# Mutating a minibinder against a bacterial globin

The target is a globin domain-containing protein from Betaproteobacteria.

Target sequence: MNTDQIRMLQESWALVAPNGEAAIASFYQRLFEIDPSTRPLFRSVDASRQHVRLVQALTTTIGSLARPEELLPMLEQLGRRHAGYGVSDSHFDSVGQALLWTLAQGLGEAWSGELEAAWIDAYGVVSEVMRRAMNDQRSAAPSPAFHVRALEAARAENGGV

Starting binder, 76 residues: SEEREELKAEAVAAAKEDPDGLFVYLEVAEELDDEELLEGYDVFAEELAEKEGKGEELVTMYANWSSVLYSMYYAR

A model of the two together, with the target as the first chain:
Amino acid sequence: MNTDQIRMLQESWALVAPNGEAAIASFYQRLFEIDPSTRPLFRSVDASRQHVRLVQALTTTIGSLARPEELLPMLEQLGRRHAGYGVSDSHFDSVGQALLWTLAQGLGEAWSGELEAAWIDAYGVVSEVMRRAMNDQRSAAPSPAFHVRALEAARAENGGV
Amino acid sequence: SEEREELKAEAVAAAKEDPDGLFVYLEVAEELDDEELLEGYDVFAEELAEKEGKGEELVTMYANWSSVLYSMYYAR
């Protein structure tokens, strides 16, 4: 991606982000319509706190596209996390289609063929990095994900034990 | 309780280690609905970012994405 494409992505996202929670709701509705096999992966899509987290994560990801040395390693680590969640390569394609549709709806007349091409290129880069890392992790020996012990203890404490 | 306070201390220690630990911290704070921990999230994100020589926004980006993924997978 070149500097002009990155600027276009960041500017268009800035137009969508103020209504990001509504955009995320539309995104999930479209995703499940396109590819029903994705629904089990997104069980709690209506939780408003999770929508806020997703908007924040997307805003930072897009804002960091000009700094690949910092962004790409974090995307690789995120890709590796997908290995434990039953995500397939085709799910990334379905997500991309739903994302583009959602942006087109949210941007309306500001959506153009040039902007669409920029988003296709950006998603292509991000998804390739993440999918490669996911598949590499699945080919390696299984690893403990993260600090699972603390999470299990917190759930047990909250569960009234 | 002592178990709750020990868990909070473990979460704080995790948040100081790496971005995976910051994700764990956030999830513990949300599971316990603990306002003190929730308020500390940005503080530990800034400290981690400085330690690792990375932008604070990238550290929180990773933890926020991880939280979204965890909630989708472990919801209910």
């Amino acid at each position: 991606m070149n500097t002009d494409q990155i600027r276009m992505l960041q500017e268009s996202w800035a137009l969508v982000a103020p209504n990001g929670e509504a955009a995320i709701a539309s995104f999930y509705q479209r995703l499940f319509e396109i590819d029903p096999s994705t629904r089990p992966l997104f069980r709690s899509v209506d939780a408003s706190r999770q929508h806020v987290r997703l908007v924040q994560a997307l805003t930072t990801t897009i804002g960091s596209l000009a700094r690949p040395e910092e962004l790409l390693p974090m995307l690789e680590q995120l890709g590796r996390r997908h290995a434990g969640y039953g995500v397939s390569d085709s799910h990334f394609d379905s997500v991309g289609q739903a994302l583009l549709w959602t942006l087109a709806q949210g941007l309306g007349e500001a959506w153009s063929g040039e902007l669409e091409a920029a988003w296709i290129d950006a998603y292509g880069v991000v998804s390739e990095v993440m999918r490669r890392a996911m598949n590499d992790q699945r080919s390696a020996a299984p690893s403990p994900a993260f600090h699972v012990r603390a999470l299990e203890a917190a759930r047990a404490e909250n569960g009234g034990v | 309780s002592e178990e709750r306070e020990e868990l909070k201390a473990e979460a704080v220690a995790a948040a100081k280690e790496d971005p995976d630990g910051l994700f764990v911290y956030l999830e513990v704070a949300e599971e316990l609905d603990d306002e003190e921990l929730l308020e500390g999230y940005d503080v530990f994100a800034e400290e981690l970012a400085e330690k690792e020589g990375k932008g604070e926004e990238l550290v929180t980006m990773y933890a926020n994405w991880s939280s979204v993924l965890y909630s989708m997978y472990y919801a209910r």

All structures and effects described here are computed predictions, judged at the binding interface, and none has been measured.

1. What does p.Leu58Asn do in the binder's fourth helix? The predicted effect is negative. Leucine packs against the target's Glu70, whereas the asparagine variant has no reliable docked position. A shorter, polar side chain probably covers this surface less well. The starting binder remains the working design.

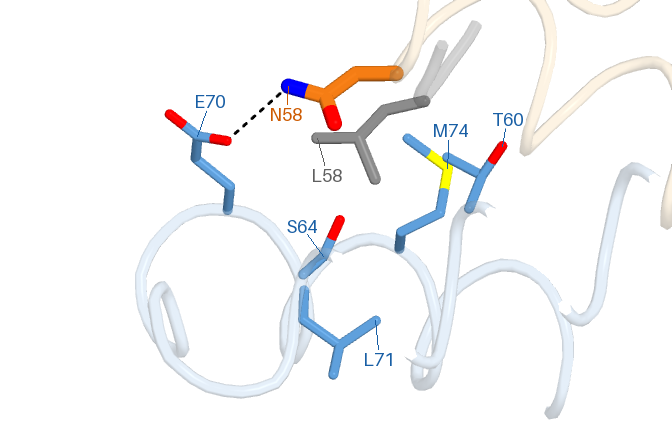
p.Leu58Asn near target Glu70, Leu71 and Met74, with the old side chain gray, the new one orange and target residues blue. Throughout, dashed lines are the polar contacts of just the one model drawn; only those that persist from model to model count as bonds in the text.

2. How does a charge reversal in helix 2, p.Glu30Arg, fare? It underperforms in silico. Glutamate forms salt bridges with target Arg49 and Arg53. The variant cannot be placed with confidence, but a positive charge facing those arginines would plausibly be repelled.

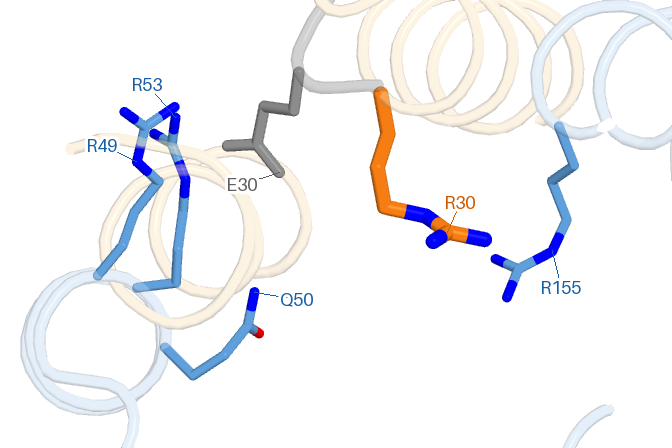
p.Glu30Arg, laid onto the earlier design's pose, near target Arg49 and Arg53.

3. What comes of p.Glu57Ala in helix 4? The modelled interaction gets weaker. Glutamate rests against target Thr60, and alanine may be too short to reach it, although the new binding pose is too uncertain to tell.

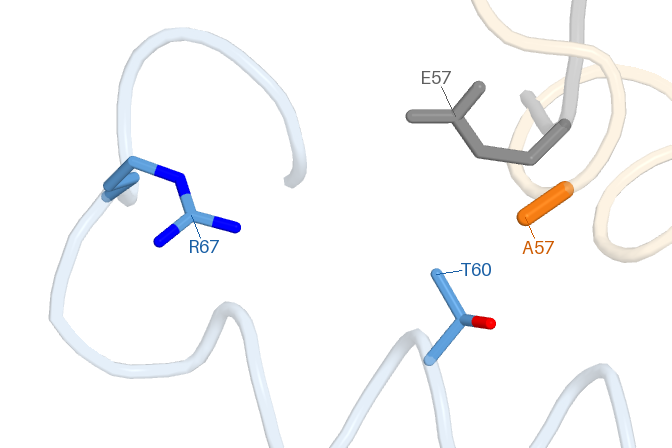
p.Glu57Ala near target Thr60 and Arg67.

4. And p.Tyr62Arg, further along that helix? Its predicted effect is negative. Tyrosine lies against target Met74, Gln77 and Leu78, a largely nonpolar patch that probably suits a ring better than a flexible, charged chain. No dependable pose emerges with arginine.

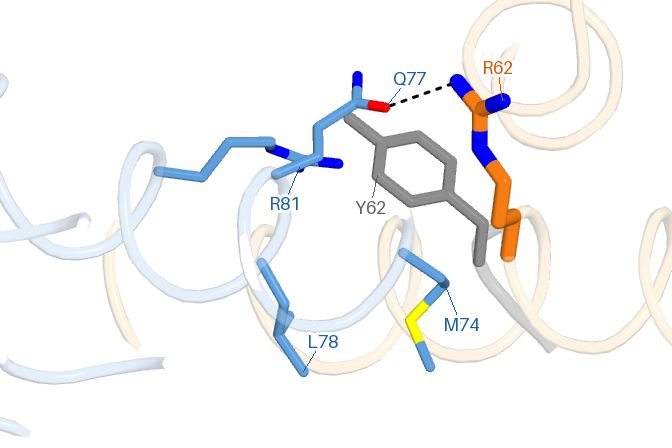
p.Tyr62Arg near target Met74, Gln77, Leu78 and Arg81.

5. What does a larger ring, p.Phe23Trp, do in helix 2? The variant underperforms in silico. Phenylalanine sits against target Arg81, Phe146 and Leu151. Tryptophan may be too bulky here, though its placement is unresolved. The working design is still the starting binder.

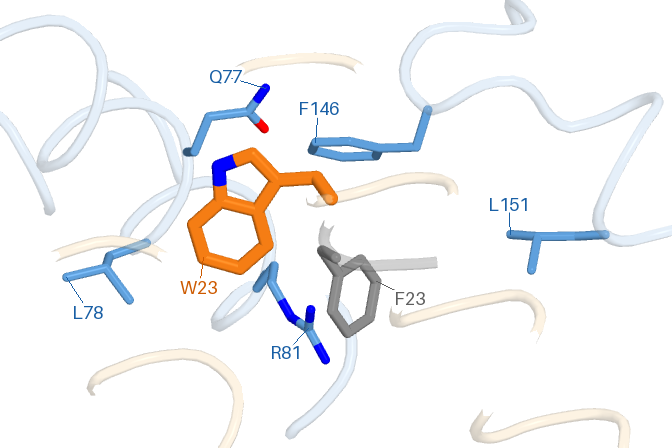
p.Phe23Trp near target Arg81, Phe146 and Leu151.

6. What happens with p.Gly55Pro, in the loop before helix 4? The modelled interaction gets stronger. Glycine makes no lasting contact, while proline packs against target Glu70. Binder Lys54, Leu69 and Tyr73 also gain contacts with target Met74, Leu78 and Leu41, respectively. Proline restricts the backbone and may steady the approach to the helix. This variant becomes the working design.

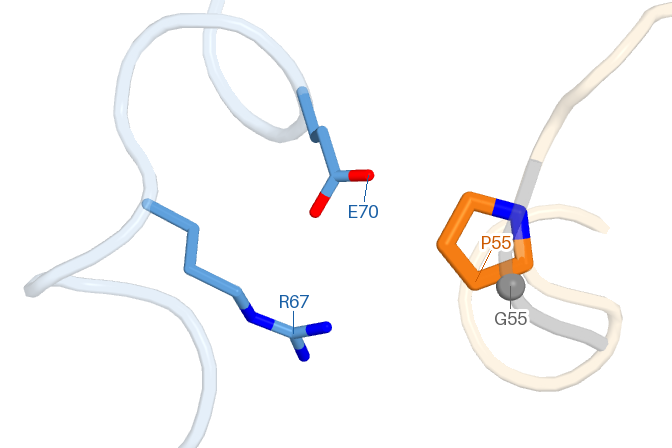
p.Gly55Pro near target Arg67 and Glu70.

7. How does the helix 4 pair p.Val59Met/p.Met61Val behave? The predicted effect is strongly negative. Val59 only grazes target Met74, but Met61 packs against target Thr60, Thr61 and Leu71. Losing methionine's reach is a plausible cause, yet the pose is uncertain and neither mutation is tested alone.

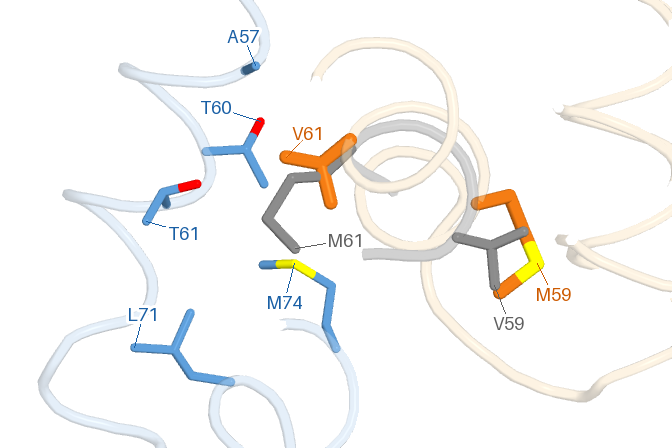
p.Val59Met/p.Met61Val near target Thr60, Thr61, Leu71 and Met74.

8. What does p.Tyr62Arg do now that Pro55 is present? It underperforms by a wide margin in silico. Tyrosine's packing on target Met74, Gln77 and Leu78 again gives way to an unreliable pose, suggesting that this patch prefers the ring in either background.

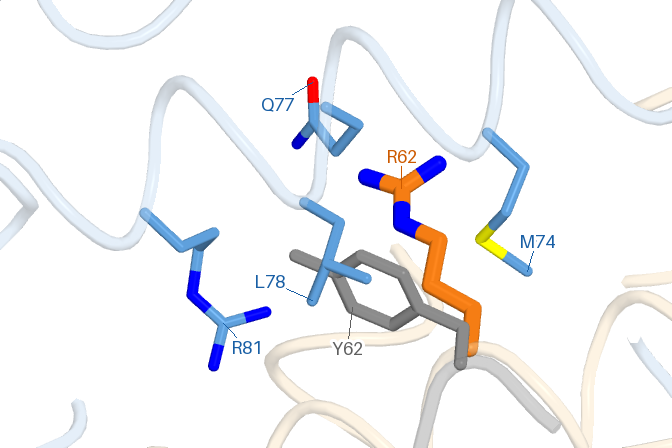
p.Tyr62Arg near target Met74, Gln77, Leu78 and Arg81.

9. What about p.Val68Thr, which puts a hydroxyl in place of a methyl in helix 4? The modelled interaction gets weaker. Valine packs against target Arg53 and Leu54, while threonine merely brushes Gln50 and Leu54. Despite gains elsewhere, binder Trp65 loses its packing on target Leu54 and its hydrogen bond to Thr61. Polarity here seems to loosen a nonpolar cluster.

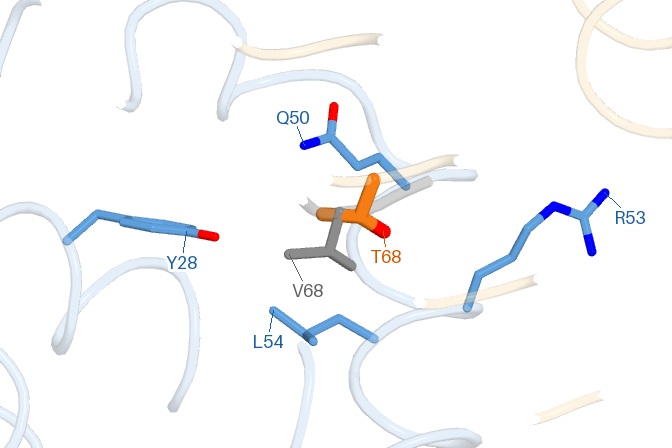
p.Val68Thr near target Gln50, Arg53 and Leu54.

10. What follows from removing a hydroxyl with p.Tyr73Phe, at the end of helix 4? The predicted effect is positive. The ring keeps target Tyr85 and Val87 and exchanges Leu41 for His91. A wholly nonpolar ring may settle here more easily, even though binder Val24 leaves target His147 and binder Tyr74 loses a hydrogen bond to the backbone of target Gly84. Phe73 joins Pro55 in the working design.

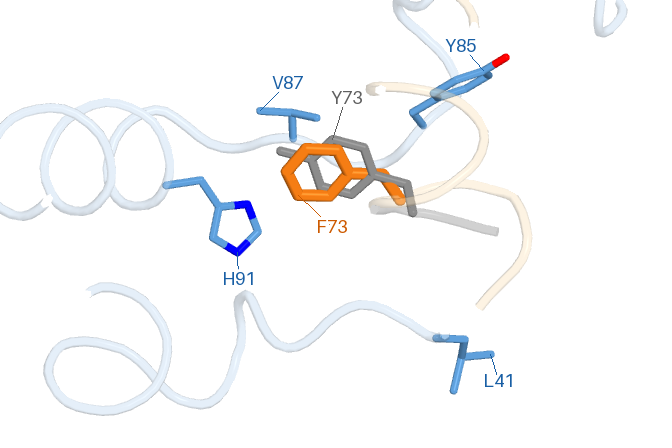
p.Tyr73Phe near target Leu41, Tyr85, Val87 and His91.

11. How does p.Ser1Tyr/p.Leu7Tyr fare at the N-terminus and in helix 1? It underperforms in silico. Ser1 lightly touches target Glu157, and Tyr1 finds no steady partner. Leu7 packs on target Ala153 and Ala154, while Tyr7 keeps only Ala154. The larger ring may fit these alanines poorly, but the two mutations cannot be judged separately.

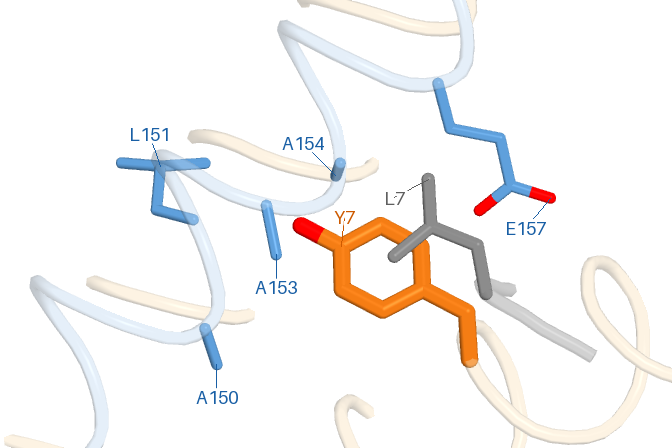
p.Leu7Tyr near target Ala153, Ala154 and Glu157.

12. What results from p.Ser66Ile/p.Ala75Glu, in helix 4 and the tail beyond it? The modelled interaction gets much weaker. Serine only skims target Leu78 and His82, whereas isoleucine packs on Leu78 and Arg81. Position 75 grazes target Leu41 before and after. These contacts do not explain the decline, and either mutation could be responsible.

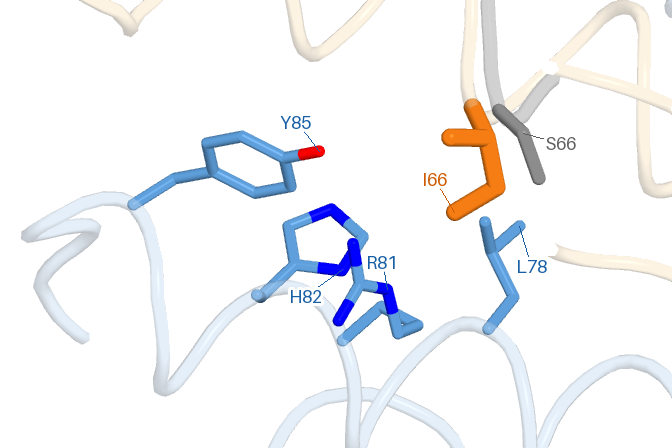
p.Ser66Ile near target Leu78, Arg81 and His82.

13. What is the effect of p.Leu58Thr/p.Tyr70Gln, both in helix 4? It is predicted to be strongly negative. Leu58 packs on target Glu70, and Tyr70 on target Tyr85 and Leu151. Both replacements are smaller and more polar, so lost packing at either site could matter. The complex is too uncertain to show new contacts.

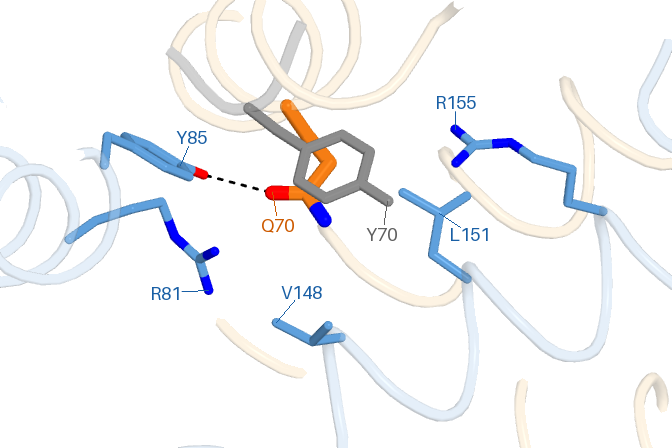
p.Tyr70Gln near target Tyr85, Leu151 and Arg155.

14. What does one extra methylene, p.Asp20Glu, do in helix 2? The variant underperforms badly in silico. Glutamate keeps the salt bridge to target Arg81 but packs on His147 instead of Arg81. Some contacts form elsewhere, while binder Asn64 leaves target Ala57 and binder Phe73 leaves target His91. Length appears to matter as well as charge, though these shifts hardly explain so large a drop.

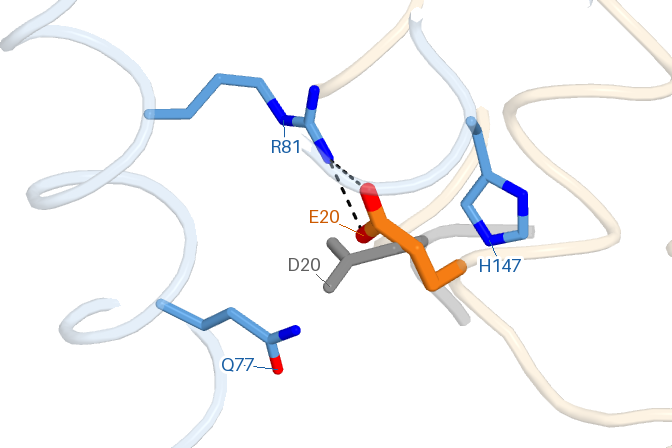
p.Asp20Glu near target Gln77, Arg81 and His147.

15. How does p.Leu58Arg fare beside target Glu70? The modelled interaction gets far weaker. A salt bridge is conceivable, yet leucine's packing on Glu70 gives way to a complex with no trustworthy pose. Taken with the asparagine and threonine variants, this suggests that the site needs nonpolar bulk.

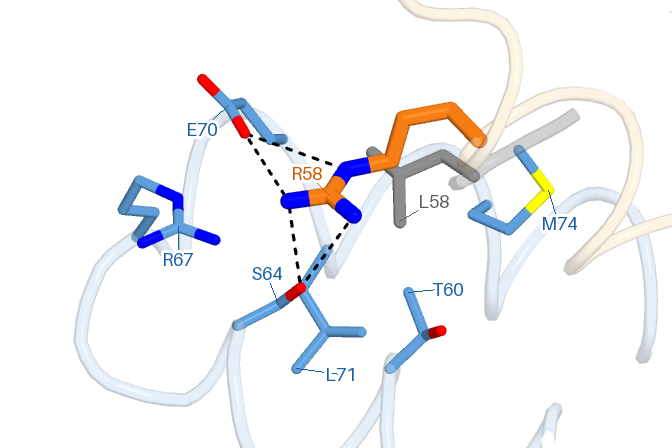
p.Leu58Arg near target Arg67, Glu70, Leu71 and Met74.

16. What does a smaller ring, p.Trp65Phe, do midway along helix 4? The predicted effect is negative. Both rings pack on target Leu54, Ala57, Leu58 and Leu78, but phenylalanine lacks the ring NH needed for the hydrogen bond to Thr61. Binder Met61 also leaves target Thr61 and Leu71. New hydrogen bonds to target Arg81 apparently do not compensate.

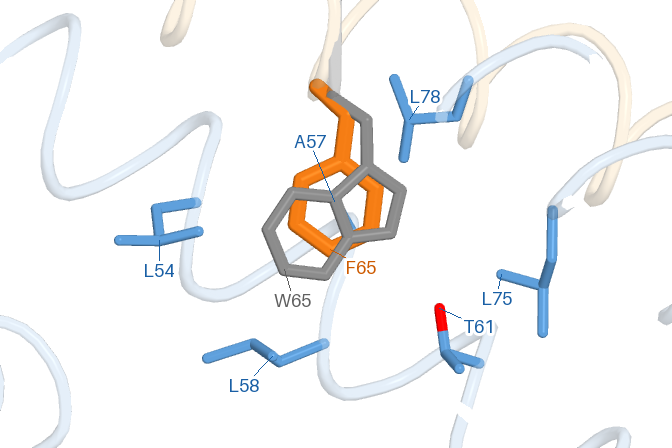
p.Trp65Phe near target Leu54, Ala57, Leu58, Thr61 and Leu78.

17. What happens with p.Glu3Arg/p.Glu30Asp, in helices 1 and 2? The variant outperforms the working design in silico. Glu3 puts a like charge near target Glu157, whereas Arg3 packs against that residue. Glu30 here touches target Arg49 but forms a salt bridge only with Arg53, and Asp30 bridges to both. Better charge matching may explain the gain, though neither mutation is isolated. Other contacts shift too, including the loss of Pro55's packing on target Glu70. Both mutations are carried forward.

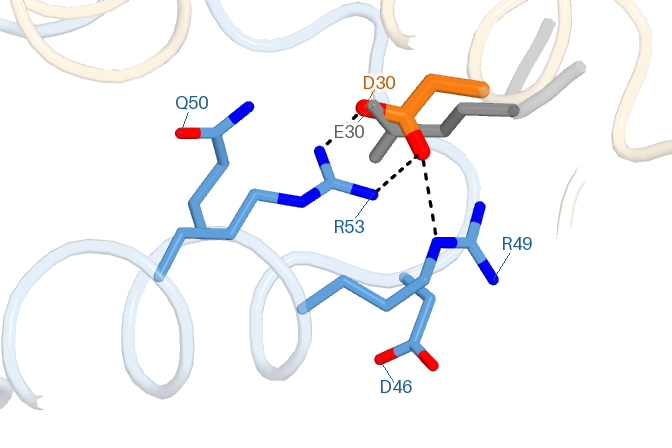
p.Glu30Asp near target Arg49 and Arg53.

18. What does p.Val24Met do in helix 2? The predicted effect is about neutral. Methionine keeps valine's contacts with target Phe146 and His147 and adds Ala150, while binder Asp20 loses touch with target Phe146. The extra reach seems to bring no net benefit, so Val24 stays.

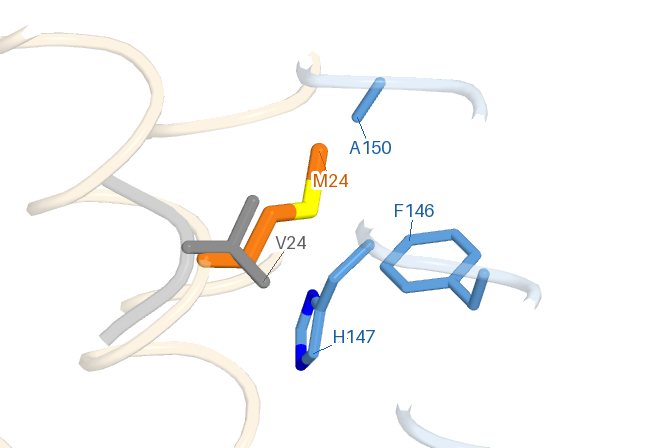
p.Val24Met near target Phe146, His147 and Ala150.

The best design overall is variant 17, carrying p.Glu3Arg/p.Glu30Asp/p.Gly55Pro/p.Tyr73Phe. It far outperforms the starting binder in silico, and its interface is predicted with confidence.

Final sequence: SERREELKAEAVAAAKEDPDGLFVYLEVADELDDEELLEGYDVFAEELAEKEGKPEELVTMYANWSSVLYSMFYAR

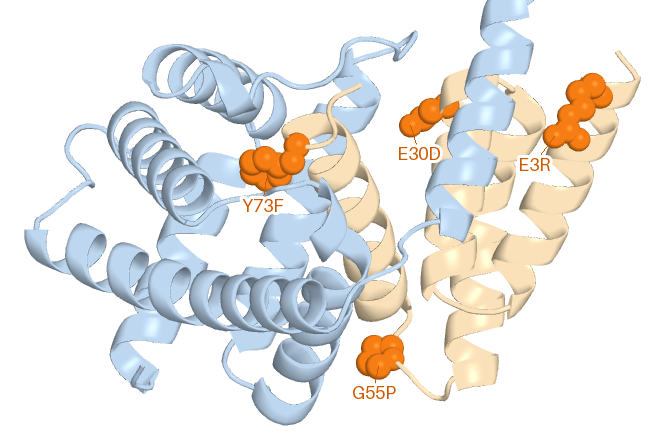
The whole final complex, with the target pale blue, the binder pale orange and the side chains that differ from the start as orange spheres.

What, then, does this target want from a binder? The predictions favor a largely nonpolar face on helix 4. Binder Trp65 packs among the target's leucines and hydrogen-bonds to Thr61, supported by Leu58, Tyr62 and Val68. Met61 and Tyr70 also look worth keeping, though each is changed only as part of a pair. Proline is favored before the helix at position 55, and phenylalanine at position 73, against target Tyr85, Val87 and His91.

On helix 2, the models favor phenylalanine at 23 and acids facing the target's arginines: aspartate at 20 for Arg81, and an acid at 30 for Arg49 and Arg53. Position 24 accepts valine or methionine. Arginine at binder position 3 appears to suit target Glu157, although that evidence is shared with Asp30.

The predictions argue against arginine at binder positions 30, 58 and 62, and against polar replacements at 58 and 68. They also disfavor cutting Glu57 back to alanine, enlarging the ring at 23, shrinking the one at 65 and lengthening the acid at 20.